The starting design is a 69-residue minibinder against a histidine kinase from Myxococcota. Its first helix lays nonpolar side chains across a mostly helical patch of the target, while the following loop and second helix add charged and packing contacts. All structures and binding outcomes here are computational predictions, and none has been measured.

Target sequence: MLCQEIMKTEIQCIMAEDTIQAAAAKMRDANVGFLPVCDGAWRVLGTLTDRDLALRVLAESRPLSTKAGDVMTREVIACRPEDDVLRAEQLMGQHHKSRVLCTEADGRLVGVISLSDIAQREDDRKAAQTMRRVTEREAAHRAGPA

Starting binder: SILRELEQIALVLGAVIADEGHDAEFIEASQETVRRGLAAIPPEDSPQARRVRRAFERQMRELAELARQ

The two are predicted to dock like this:
Amino acid sequence: MLCQEIMKTEIQCIMAEDTIQAAAAKMRDANVGFLPVCDGAWRVLGTLTDRDLALRVLAESRPLSTKAGDVMTREVIACRPEDDVLRAEQLMGQHHKSRVLCTEADGRLVGVISLSDIAQREDDRKAAQTMRRVTEREAAHRAGPA
Amino acid sequence: SILRELEQIALVLGAVIADEGHDAEFIEASQETVRRGLAAIPPEDSPQARRVRRAFERQMRELAELARQ
């Protein structure tokens, strides 16, 4: 399964000059704990998490007008849309992240993959497998042992 | 206003507490944020002041429960 098959393409991102207040509003309204921070050409400059807001802004008593660029994590953890999803999982485990970005070769953001999206996809697969097992058992029961 | 700012802080913190897994550093830092917020509420009896106080008090209870897990 490729990253492009599971990634979210309706991307909520912010600009480096956006305030933390605006970032939190986007996180709340989109129900996400993670936002890419981008420039005007959609190139990823860094990332911002709700944990970053709590620890780097609120715990430090910084004003909510603090700019996202001033508190973002500048290390960009990304895969390509054509990578296998296992690559995204490896990056998440390796870097202790629950999300990874999908970018083009030029750094332009095209998607976001979350651990919860992978887990939901796996739960849907398990439900389908359970249904197949129930169906197979019913068919075997009707045929009976010879 | 101070109450408007405090209400926004409570909203941000509430969203953060509801999301990812939480370690001791996060819990302790968030508890300190709540303590500072409660201490900063002006001594007024207004609907906004009561709402902000209740939000921070709820968050302190949530953080205490998380600390036990």

Binder I9, V12 and L13 gather around target L58, and binder V16 rests against target D50. Binder D23 and E25 form salt bridges with target R51, while binder D19 and E20 lie near the like-charged target D50. Each mutant is compared with the working design, meaning the best so far, and every substitution is in the binder.

The first mutant, T33M, changes a second-helix threonine that only grazes target L58 and A59. It is strongly disfavored by the calculation. No reliable pose emerges, so there are no new contacts to interpret, though methionine may simply be too long for the space.

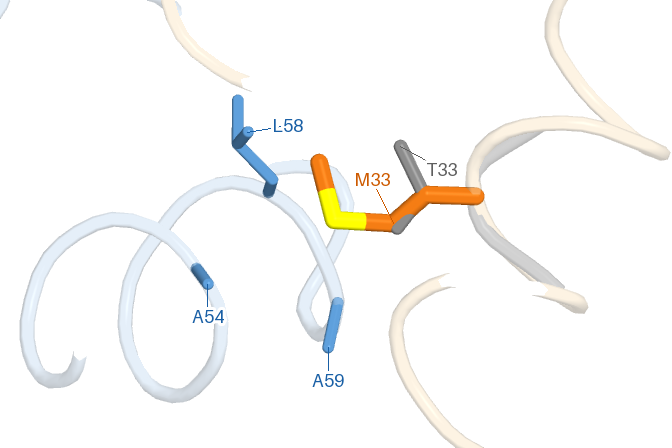
T33M, overlaid on the earlier pose near target A54, L58 and A59, with the old side chain gray, the new one orange and target residues blue. The close-ups each come from a single predicted structure, whose polar contacts are dashed; the text counts only contacts that most of the models share.

I9V shortens a first-helix side chain that lies against target L58 and L64. The calculation finds little difference, and I9 stays. Valine hardly reaches either leucine, which suggests that close packing here contributes little.

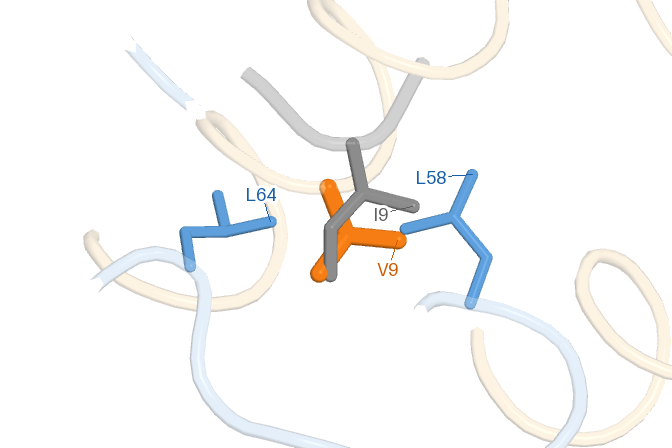
I9V beside target L58 and L64.

A15V enlarges a first-helix alanine with no consistent target contact. This mutant is superior by the score and becomes the working design. Valine meets target A24 and R28, probably filling space that alanine leaves open. Meanwhile, binder R36 exchanges its hydrogen bond to target S61 for one to the L58 backbone.

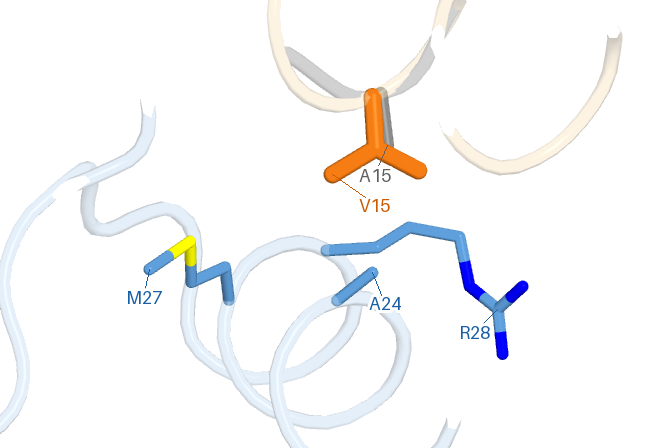
A15V near target A24, M27 and R28, with the old binder overlaid on the new pose.

In the second helix, F26L replaces a ring that now sits against target R51 and A54. The substitution is computed to be favorable and is carried forward. Leucine contacts target R51 and L55, and may fit this helical surface more easily than a rigid ring does. First-helix contacts shift too, with binder Q8 reaching target L64, so the benefit need not be entirely local.

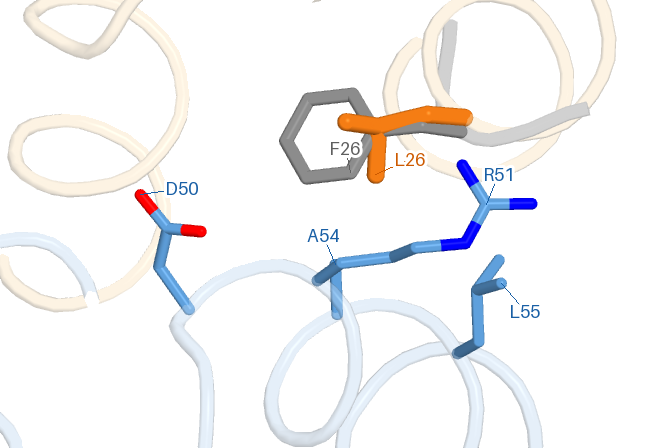
F26L with target D50, R51, A54 and L55.

Binder L11, on the first helix, leans on target R28, and the next mutant is L11M. The calculation favors it, so M11 joins the working design. Methionine keeps the R28 contact and adds target A24 and A25. Its longer, unbranched chain plausibly reaches a shallow nonpolar surface that leucine misses.

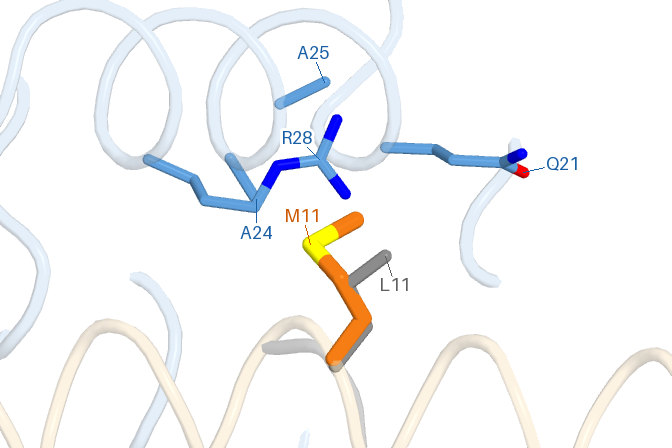
L11M alongside target Q21, A24, A25 and R28.

M11E puts a negative charge in place of that methionine, which spans target A24, A25 and R28. The result is about level by the score, and M11 is retained. Glutamate only brushes R28, and binder Q8 loses its packing against target Q21 and L64. The contacts do not explain the tie, although general attraction to the arginine might offset the losses.

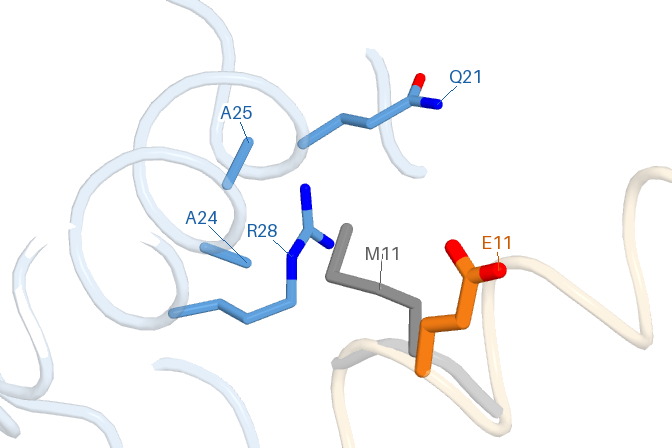
M11E alongside target Q21, A24, A25 and R28.

V15L lengthens the valine that currently touches target M27 and R28. It is computed to be roughly neutral, leaving V15 in place. Leucine adds target A24, but binder M11, V12 and V16 each lose a contact, so the extra bulk may just redistribute the packing.

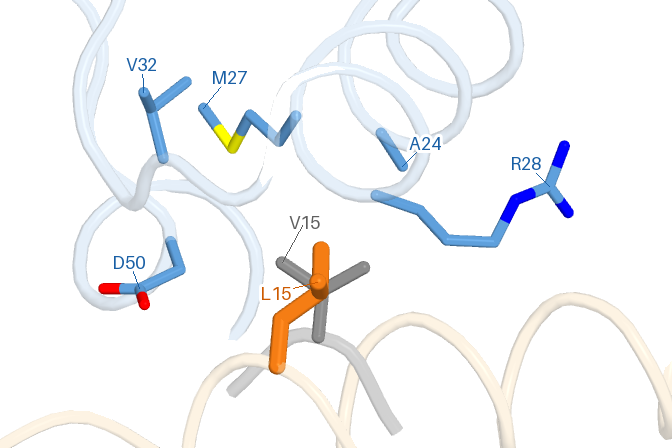
V15L among target A24, M27, R28, V32 and D50.

Next door, V16A trims a side chain resting on target D50 and A54. This mutant is far inferior by the score. Alanine retains only A54, and other packing disappears, including binder D19 against target D50 and binder L26 against target R51. Valine's branches seem to help seat this whole part of the interface.

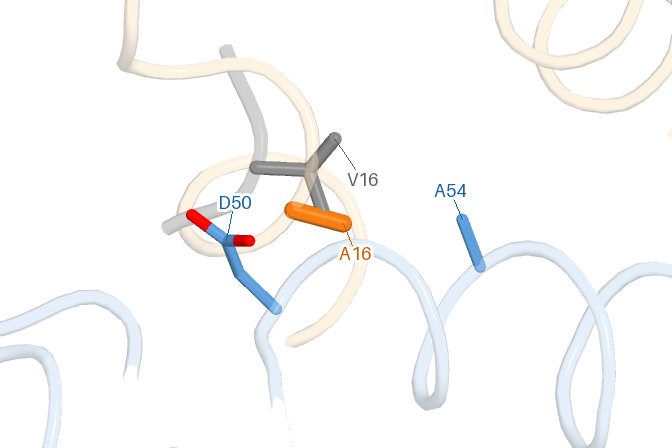
V16A facing target D50 and A54.

Binder Q8, in the first helix, hydrogen-bonds to target Q21 and lies against both Q21 and L64. With Q8I, the predicted outcome hardly moves, and Q8 remains. Isoleucine touches both residues without the hydrogen bond, amid small gains and losses elsewhere, suggesting that the bond is dispensable.

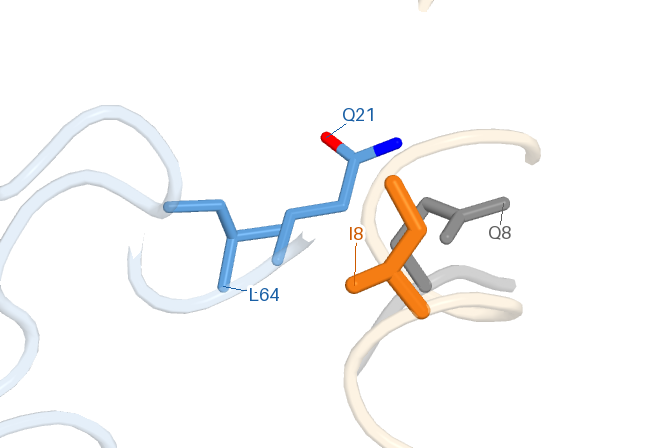
Q8I next to target Q21 and L64.

Q8A removes most of the same glutamine, including the amide that bonds to target Q21. It is neither favored nor disfavored by the calculation and is not adopted. Alanine still touches Q21 but no longer target L64, so bulk appears to matter little here too.

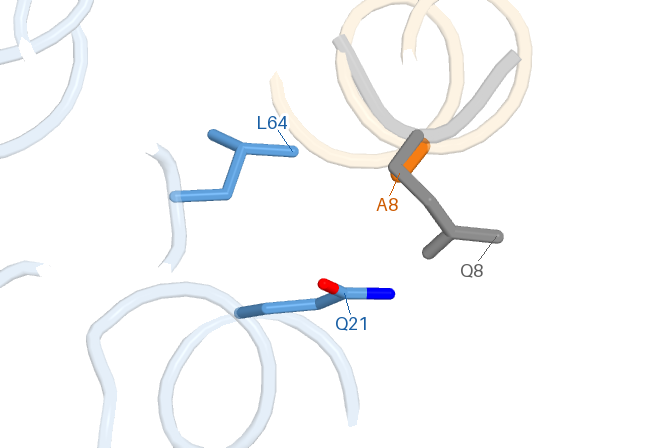
Q8A next to target Q21 and L64.

In the binder's loop, D23R reverses the charge of a salt-bridge partner of target R51. The substitution is computed to be highly unfavorable. The complex cannot be modelled with confidence, but a likely cause is that a bulky positive group now faces another arginine.

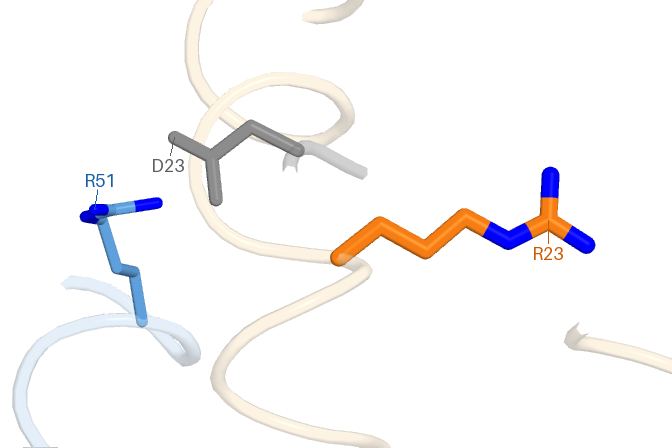
D23R, overlaid on the earlier pose near target R51.

L13A cuts back a first-helix leucine that presses against target L58. By the score, it is markedly inferior. Alanine scarcely reaches L58, and binder I9 loses its hold on that residue as well. New contacts from binder V12 and V15 apparently cannot make up for uncovering this hydrophobic spot.

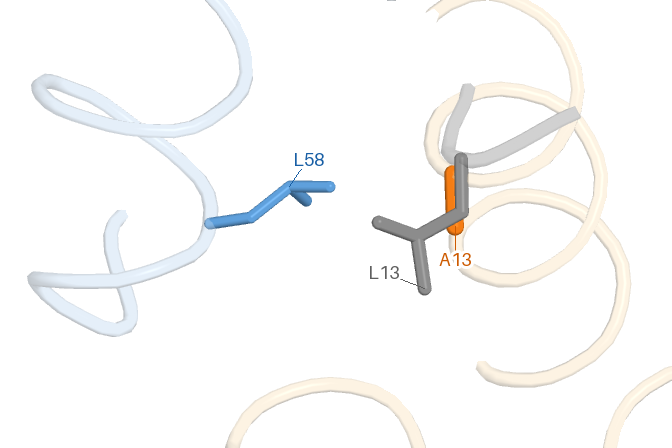
L13A opposite target L58.

D23T returns to the aspartate paired with target R51, this time with a small neutral residue. The calculation heavily disfavors it, and D23 stays. Threonine does hydrogen-bond to R51, but cannot form a salt bridge. Together with D23R, this points to the negative charge as the important feature.

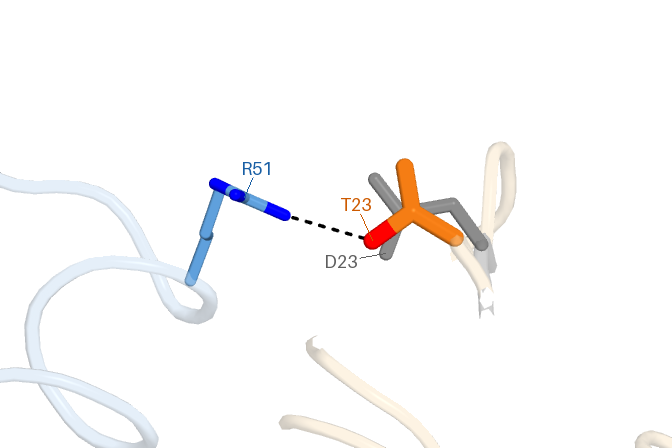
D23T near target R51.

V15A restores the original alanine where valine contacts target M27 and R28. The reversion is computed to be very unfavorable. Alanine makes only a glancing contact with target D50, and binder I9 loses target L64. Since valine and leucine perform alike, the position seems to need nonpolar bulk beyond a methyl group.

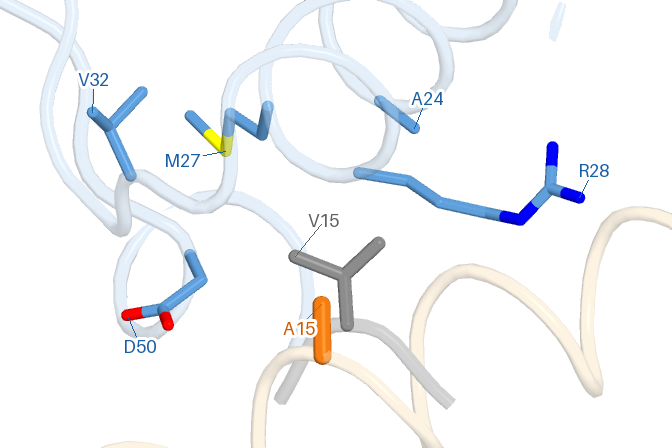
V15A among target A24, M27, R28, V32 and D50.

E5N removes a charge early in the first helix, where glutamate just skims target L64. The calculation registers no real change, so E5 is kept. Asparagine is equally marginal against L64, as might be expected at the rim of an interface.

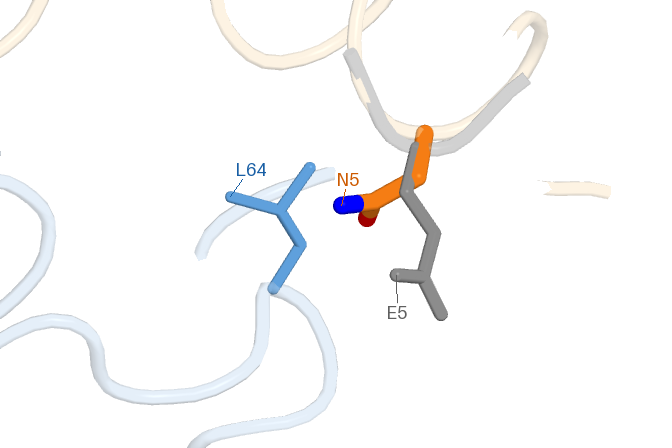
E5N near target L64.

Q8T places a shorter polar residue where glutamine meets target Q21 and L64. It ties with the working design by the score and is not carried forward. Threonine preserves both contacts and the Q21 hydrogen bond, and the packing changes elsewhere presumably balance out.

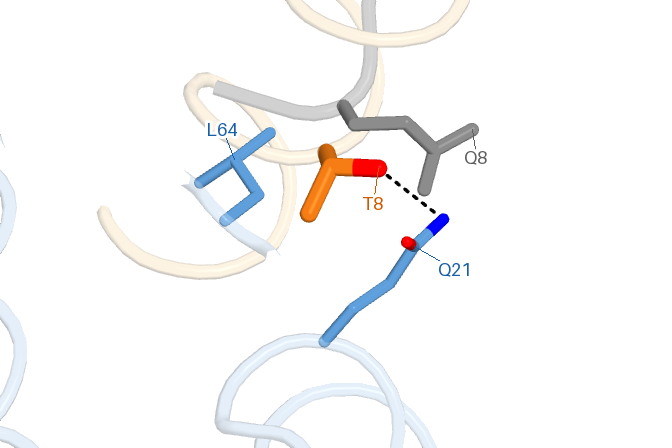
Q8T beside target Q21 and L64.

Q8H swaps that glutamine, with its contacts to target Q21 and L64, for a polar ring. The computed effect is negligible, and Q8 is retained. Histidine keeps the hydrogen bond and both contacts, though binder V16 loses target A54. With isoleucine, alanine and threonine also tolerated, this position looks permissive.

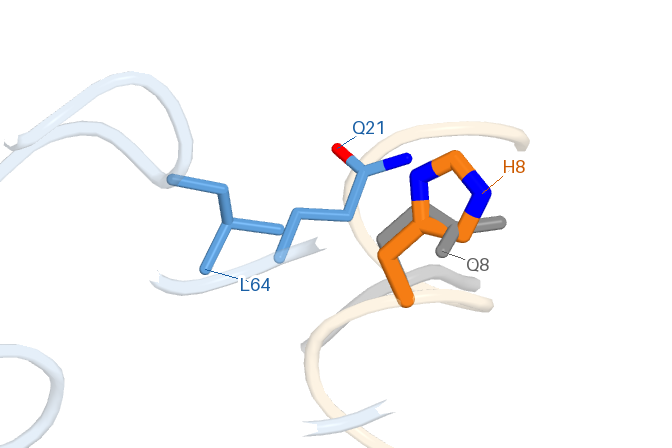
Q8H beside target Q21 and L64.

The best design of the series carries A15V, F26L and L11M. It is far superior to the start by the score, and its interface is predicted with confidence.

Final binder: SILRELEQIAMVLGVVIADEGHDAELIEASQETVRRGLAAIPPEDSPQARRVRRAFERQMRELAELARQ

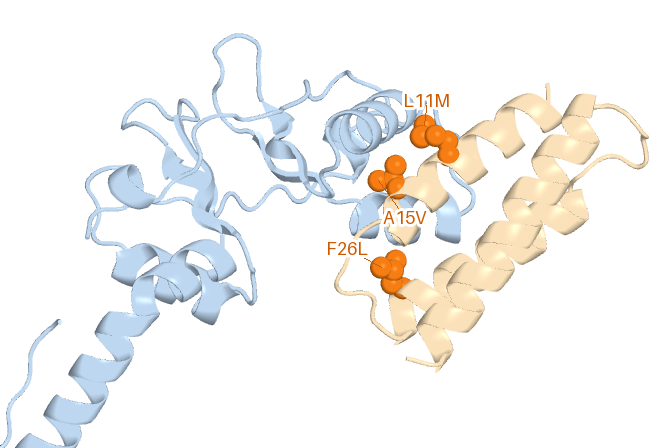
The final complex, with the target pale blue, the binder pale orange and side chains that differ from the start as orange spheres.

Against this target, the predictions favor a well-filled nonpolar helix face next to an acidic loop. The main packing positions are binder L13 on target L58, binder V16 on target D50 and A54, and valine or leucine at binder position 15 against target M27 and R28. Binder position 23 is best negatively charged, joining binder E25 at target R51. Leucine is preferred to phenylalanine at binder position 26, beside target R51 and L55. Methionine is preferred to leucine at binder position 11, although glutamate does about as well as methionine.

Binder positions 5, 8 and 9 tolerate the substitutions tried. The predictions advise against shrinking binder position 13, 15 or 16 to alanine, neutralizing or reversing the charge at 23, and putting methionine at 33, where the smaller threonine rests against target L58 in the final model.